Editing a minibinder against a bacterial MerR family regulator

The surface covered by this 78-residue, three-helix minibinder centred on a leucine-rich helix at the C-terminal end of its target, a bacterial MerR family transcriptional regulator. All structures and binding outcomes described here were computed, and none was measured in an assay.

Target sequence: MDGGAVTKTASEKLYYKIGEIAETLNINTSVLRFWETQFDVLSPSKTRTGHRLYSQYDFEQIKEIYRLLYVQKLTIAGARSRISLKKRDKNRAEADPAELLQGLCHELKELRKLL

Starting binder: SNELEEMLPEIKEITEEILEKAPGLGPEGEAALNIVEEITKEMFDAMMKLYGENPKDRAMIMAARRELMAAIRKKKAQ

The predicted pose of the binder on its target:
């Protein structure tokens, strides 16, 4: 009777390990460590023992970096510039605080459910 | 604000439940503590934008923020 996985609007994983991401993208973990030094947006938390905890947000940023470097063939400087422009445009179009608060309350409740 | 007076206890309750469960979960717990810290920071910023013009509401938000952020940081340090 055990059902399959439940798909939700929020991520079903709380974190990703560096090896999981590297395997998914078919790149070496050293590449991800290098990207951390090159892209300010990529700043994963670490455990008390020093292991990286990549959030869903971090993983989305890594996929965008991969796309810019490997699919669009940009240089690191070009990719960095593209990401910087996208971030400024998003900040200038920031959503209504009431809608943001409602969404954050929902995310908080979803986090409680995963634990 | 009546909305704020209802919302803050609920946020506190949910946050405290997360803080209670997280330490026993290893890396999932550490990730949850990071996520709740980020969510609550953004929630308090949004509350200040919505309610911060009223001095009573602003004081209420700042007191709740101080209490919850300290609790989260304490759990992360454990």
């Amino acid at each position: 009777m055990d059902g399959g996985a439940v798909t939700k609007t929020a991520s079903e994983k709380l974190y990703y390990k560096i090896g999981e991401i590297a395997e998914t993208l078919n790149i070496n973990t050293s590449v991800l460590r290098f990207w951390e030094t090159q892209f300010d947006v990529l700043s994963p938390s670490k455990t008390r023992t020093g292991h990286r905890l990549y959030s869903q947000y971090d993983f989305e940023q890594i996929k965008e970096i991969y796309r810019l470097l490997y699919v669009q063939k940009l240089t690191i400087a070009g990719a960095r510039s593209r990401i910087s422009l996208k971030k400024r445009d998003k900040n200038r179009a920031e959503a209504d605080p009431a809608e943001l608060l409602q969404g954050l309350c929902h995310e908080l409740k979803e986090l409680r459910k995963l634990l | 604000s009546n909305e704020l007076e209802e919302m803050l206890p609920e946020i506190k309750e949910i946050t405290e439940e997360i803080l209670e469960k997280a330490p026993g979960l290893g890396p999932e717990g550490e990730a949850a503590l990071n996520i709740v810290e980020e969510i609550t920071k953004e929630m308090f910023d949004a509350m200040m934008k919505l309610y911060g013009e009223n001095p009573k509401d602003r004081a209420m938000i700042m007191a709740a923020r101080r209490e919850l952020m300290a609790a989260i940081r304490k759990k992360k340090a454990q």

At the start, binder M7, I14 and I18 in helix 1, with I39 and M43 in helix 2, covered the target's L101, L104, L108, L111 and L115. The beginning of helix 2 lay against target L14, Y15 and T47. Each design was made from the best one so far, called the reference, and compared with it.

The first design was I18->L/A77->N. Binder I18 rested against target L108, L111, R112 and L115, while A77 in helix 3 grazed target R48. Predicted engagement with the target faded, and the starting binder remained the reference. The leucine kept the same partners and the asparagine found no lasting one, but the binder shifted and lost contacts between helix 2 and target L14, Y15 and T47. Either edit could have caused that movement.

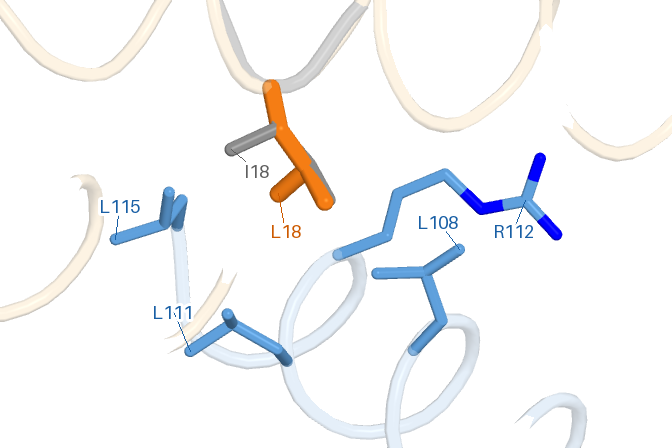
Binder I18->L beside target L108, L111, R112 and L115, with the old binder laid onto the new pose, the old side chain gray, the new one orange and target residues blue. Throughout, dashed lines are the polar contacts of just the one model drawn; the discussion ignores those that don't recur across predictions.

N34->E replaced a helix 2 asparagine that hydrogen-bonded to target S45. The variant was predicted to be a stronger binder and became the reference. The pose changed: binder E34 now lay against target T24, and binder P27, A31 and I35 met target N26, L25 and Y66 respectively, while contacts with target L14, Y15 and T47 were lost. The longer, charged side chain may have favored this other patch, where the target's positive K63 was nearby.

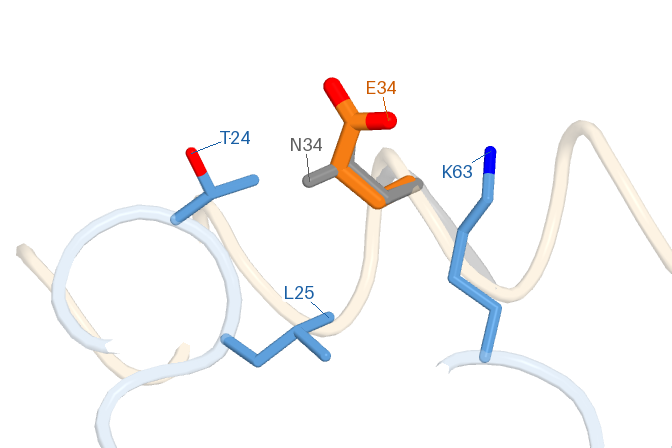
Binder N34->E with target T24, L25 and K63, the old binder laid onto the new pose.

P27->S/E42->W altered two helix 2 residues. Binder P27 touched target N26, and E42 formed a salt bridge with target R67 and leaned on L104, though it also lay near the target's like-charged E64. Incorporating the pair reduced modelled affinity, so it was dropped. The serine held no steady contact, and the tryptophan only brushed target L100 and L104. Losing the salt bridge may have outweighed any relief of repulsion, although removing the proline could also have mattered.

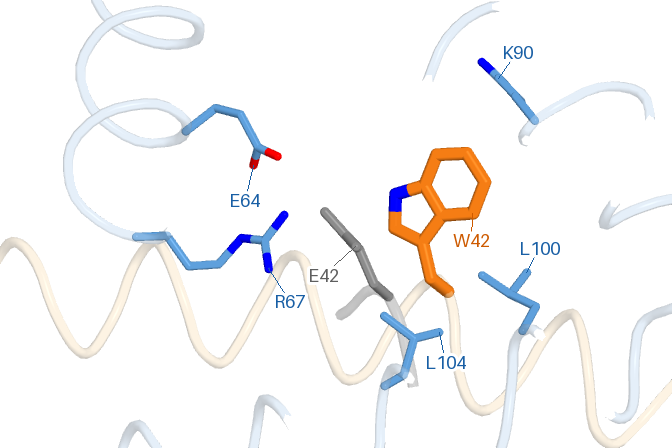
Binder E42->W among target E64, R67, L100 and L104.

E30->Q removed the charge from a helix 2 residue that lightly touched target T24. With this edit, predicted binding went up, and the design became the reference. The glutamine made only glancing contact with target E23 and T24, which explains little. A neutral amide may have been easier to place beside the acidic E23 than another carboxylate.

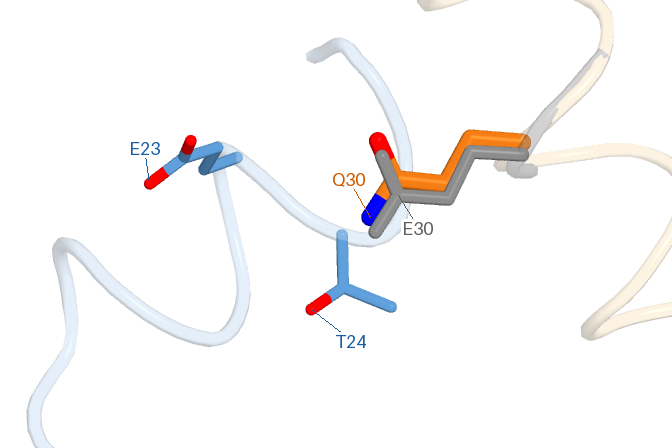
Binder E30->Q next to target E23 and T24.

I39->L changed the branching of a helix 2 side chain seated among target R67, L104, E107 and L108. In silico, the edit lowered affinity, and it was not kept. The leucine retained target R67, E107 and L108 but lost L104, while binder M7 and I11 gained contact with target C105. The two side chains are equal in size, so the site probably preferred the shape of isoleucine.

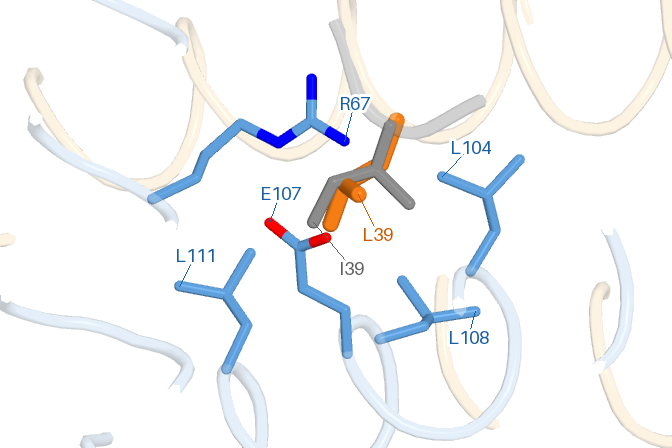
Binder I39->L among target R67, L104, E107, L108 and L111.

E28->N shortened and neutralized a residue early in helix 2 that just reached target N26. Computed engagement remained about steady, and the reference stood. The asparagine formed a hydrogen bond with target N26. Such bonds at an exposed edge often merely replace bonds to water, which may be why this one brought no clear gain.

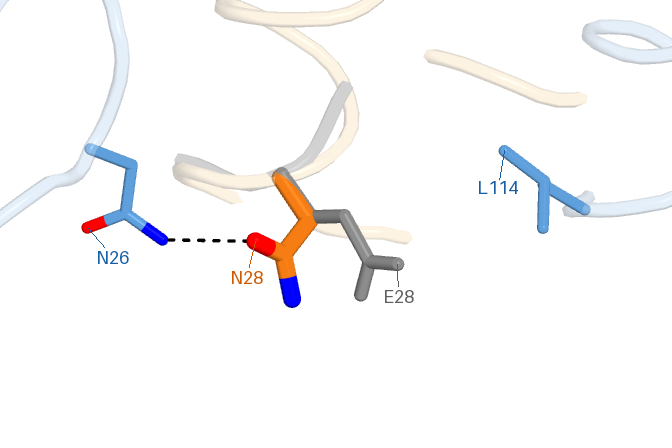
Binder E28->N near target N26 and L114.

K21->L/E38->S removed a charge from each of the first two helices. Binder K21 lay against target L115, and E38 formed a salt bridge with target K63. This variant was modelled as a stronger binder than the reference and replaced it. Binder L21 settled against target R112, and S38 hydrogen-bonded to target R67. Binder M7 and I39 also gained target C105 and L111 respectively, though binder E17 lost its packing against R112. The smaller serine may have let helix 2 seat more closely, but the effects of the two edits were not separated.

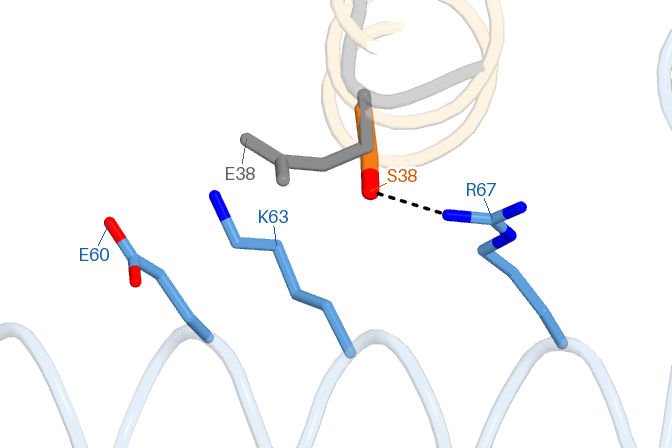
Binder E38->S with target E60, K63 and R67.

In E10->I/L50->A, the helix 1 glutamate had formed a salt bridge with target K109, and the helix 2 leucine had covered target P97 and A98. Incorporating both edits sharply reduced predicted affinity, and neither was kept. The isoleucine only skimmed target L111, the alanine had no stable partner, and the binder shifted, losing contacts with target C105, L111 and R112. One or both of the original residues probably anchored this end of the interface.

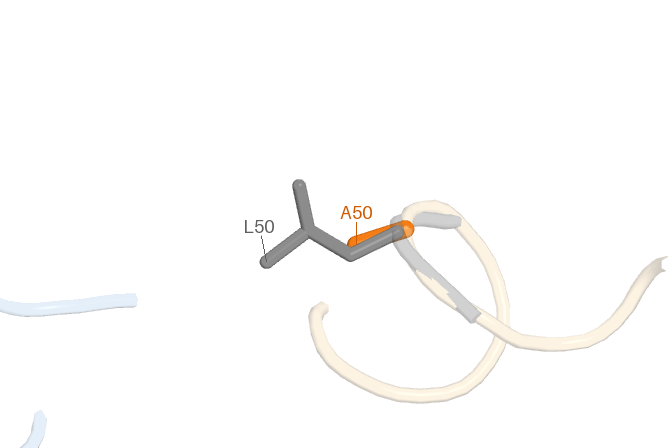
Binder L50->A, with the old binder laid onto the new pose and no target residue close enough to be drawn.

I39->L was then made in the current reference, where binder I39 touched target R67, E107, L108 and L111. Computed binding went down steeply, so isoleucine stayed. The leucine exchanged target L111 for L104, and binder I11 gained target L108. Different contacts were lost in the two backgrounds, suggesting that overall fit mattered more than any single partner.

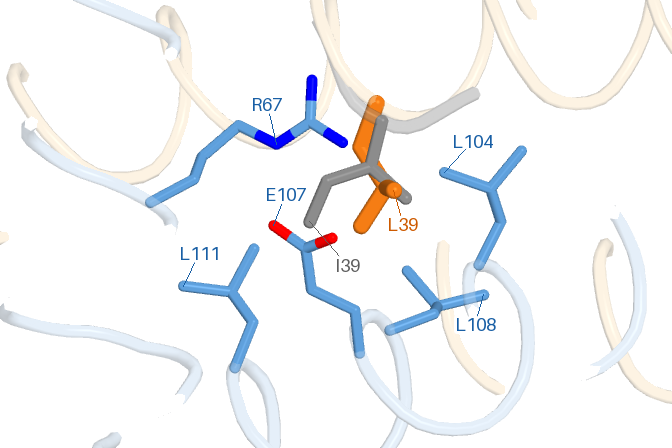
Binder I39->L surrounded by target R67, L104, E107, L108 and L111.

I39->E/M43->F changed that same isoleucine and the methionine one turn along, which lay across target L101, L104, C105 and L108. In silico, affinity fell greatly, and the reference was retained. The variant could not be placed reliably on the target, so its contacts were unknown. Burying a carboxylate among leucines and beside target E107 would plausibly be costly, as might replacing a flexible methionine with a rigid ring.

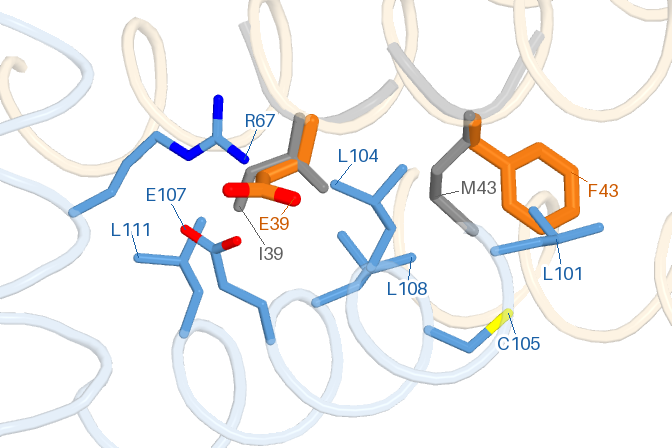
Binder I39->E/M43->F laid onto the earlier design's pose, with target R67, L101, L104, C105, E107, L108 and L111.

A31->L enlarged a helix 2 residue that sat against target L25. Predicted engagement faded markedly, and the edit was discarded. The leucine reached target Y66 as well as L25, but binder E34, I35 and V36 lost their respective contacts with target T24, K63 and L111. The added bulk probably propped this stretch of helix away from the surface.

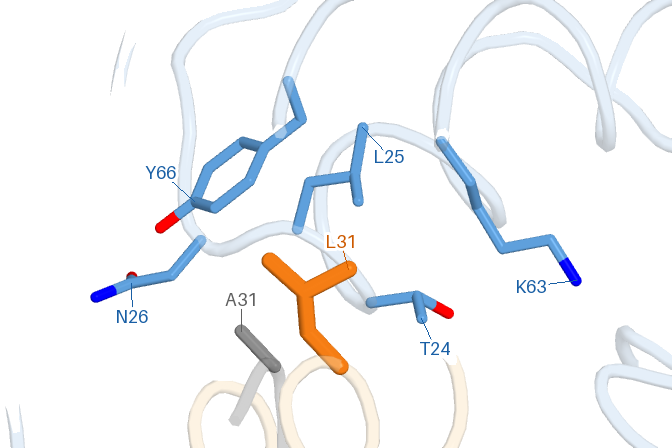
Binder A31->L with target T24, L25, N26, K63 and Y66.

T15->R/E42->W replaced a helix 1 threonine in faint contact with target L108, and the glutamate that by now bridged to target R67 and K86 while resting on L104. The variant was predicted to be a much weaker binder and was set aside. No dependable pose emerged to explain why. Both designs containing W42 fared worse, consistent with a need for the acid there, but each carried a second edit.

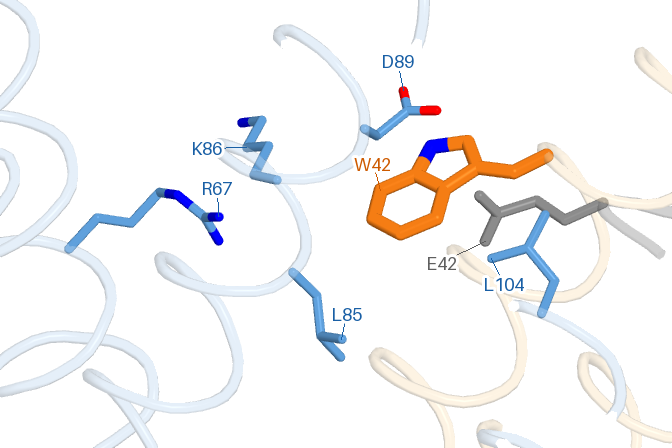
Binder E42->W with target R67, L85, K86, D89 and L104.

I11->M/E28->K changed two residues with marginal contacts: binder I11 in helix 1 with target C105 and L108, and binder E28 with target N26. Incorporating the pair boosted modelled affinity, making this the reference. The methionine merely grazed target L108, whereas the lysine hydrogen-bonded to the backbone of target L114 and lay along L115. A positive side chain should suit the exposed carbonyls at a helix's C-terminal end, although a contribution from the methionine could not be excluded.

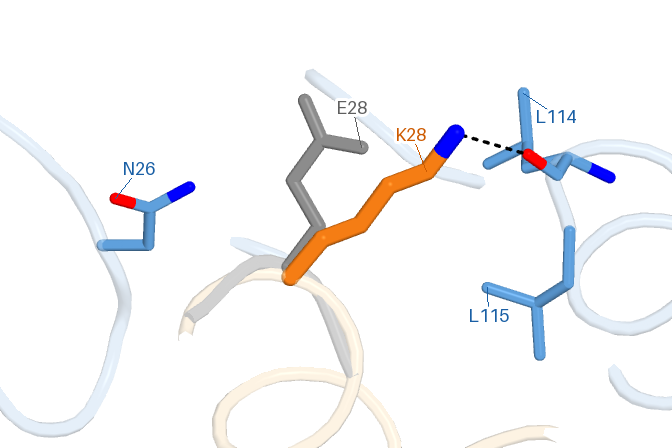
Binder E28->K beside target N26, L114 and L115.

L25->W put a large ring at the binder's own L25, a helix 1 residue that touched target L115. Predicted binding stayed about where it was, and the reference was unchanged. The tryptophan kept that contact and hydrogen-bonded to the backbone of target L115. Binder L21 gained contact with L115, but binder K28 lost it and binder E34 lost target L25, so gains and losses may have cancelled.

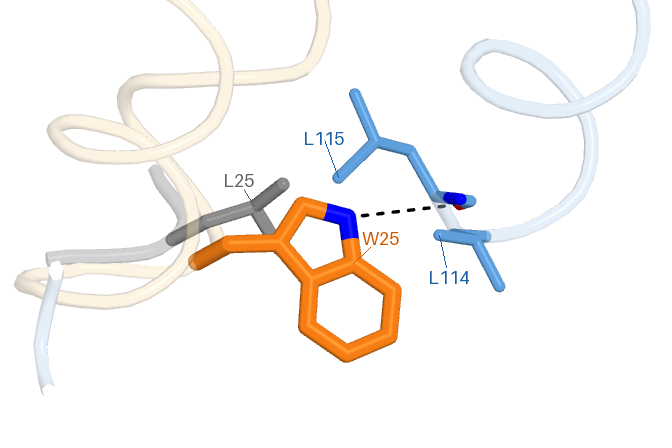
Binder L25->W near target L114 and L115.

S38->A removed the helix 2 hydroxyl that hydrogen-bonded to target R67. In silico, this lowered affinity substantially, and serine was retained. The alanine scarcely reached R67. Binder E34 and I39 lost target L25 and L111 respectively, and binder E42 lost its salt bridge to target K86. The hydroxyl likely helped hold the arginine and the surrounding interface in position, so small size alone was not enough.

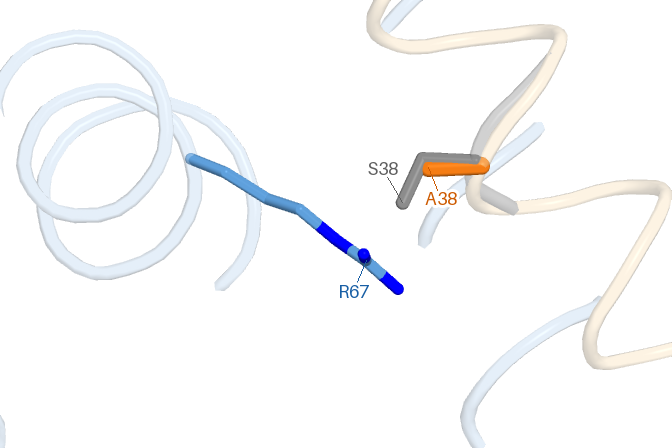
Binder S38->A with target R67, the old binder laid onto the new pose.

L25->M placed a more flexible side chain where the binder's leucine met target L115. Modelled engagement remained essentially steady, and leucine stayed. The methionine rested on the same target residue, apparently supplying an equivalent nonpolar contact.

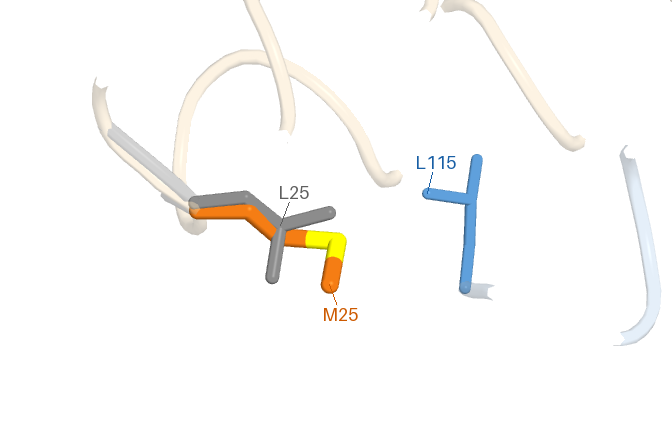
Binder L25->M next to target L115.

I39->A cut back the binder side chain lying among target R67, E107, L108 and L111. The variant was computed to be a far weaker binder and was not carried forward. The alanine kept only R67. Although neighbors picked up target L25, K63 and L108, binder I14, M43 and K49 lost target R112, L101 and P97 respectively. A methyl group presumably left this central site underfilled, again pointing to a need for isoleucine's size and shape.

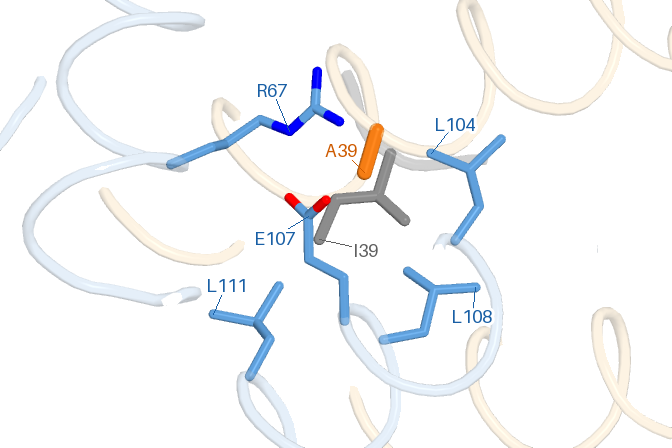
Binder I39->A among target R67, L104, E107, L108 and L111.

L25->K introduced a charge at the binder leucine touching target L115. Incorporating it did not appreciably alter predicted affinity, and the reference stood. The lysine lay against L115 and hydrogen-bonded to its backbone. Binder L21 moved from target R112 to L115, binder E17 regained packing against R112, and binder K28 lost L115. As with tryptophan and methionine, a long side chain seemed sufficient at this edge position.

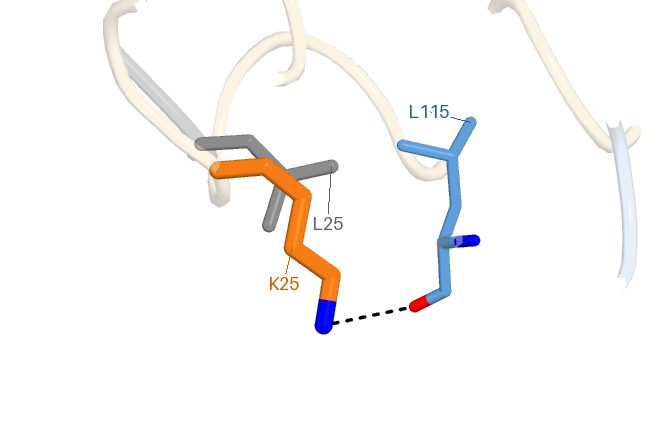
Binder L25->K next to target L115.

The best design overall carried I11->M/K21->L/E28->K/E30->Q/N34->E/E38->S. It was predicted to bind far better than the starting binder, and its interface was modelled with confidence.

Final binder: SNELEEMLPEMKEITEEILELAPGLGPKGQAALEIVESITKEMFDAMMKLYGENPKDRAMIMAARRELMAAIRKKKAQ

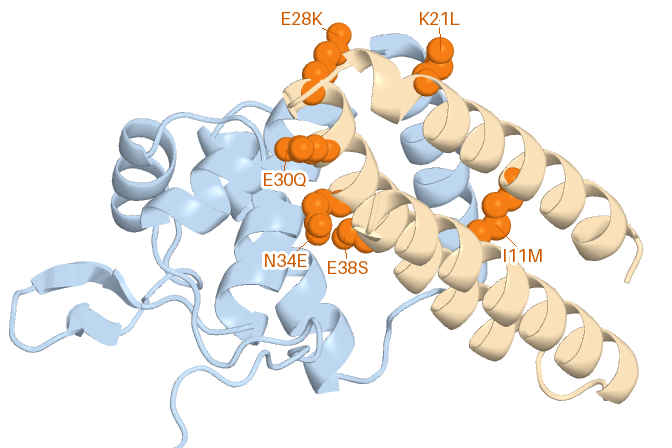
The whole final complex, with the target pale blue, the binder pale orange and side chains that differ from the start as orange spheres.

The predictions favored a nonpolar binder face along the target's leucine-rich helix, built from M7, I14, I18, I35, I39, M43 and L50. Binder position 39 wanted isoleucine over leucine or alanine. Beside this core, they favored polar partners for the target's basic residues: a serine hydroxyl at binder position 38 for R67, and glutamate at 34 for K63. Binder E42 paired with target R67 and K86, and binder E10 with target K109, though their value was tested only in double edits.

At the rim, the predictions preferred neutral glutamine at binder position 30 and a small residue at 31. Binder M11, L21 and K28 each arrived in a favorable pair, while binder position 25 accepted varied long side chains without benefit. The changes to avoid were reshaping position 39, adding bulk at 31 and removing the hydroxyl at 38. With less certainty, the same went for placing large rings at 42 or 43, or giving up E10 and L50 at the end of the interface.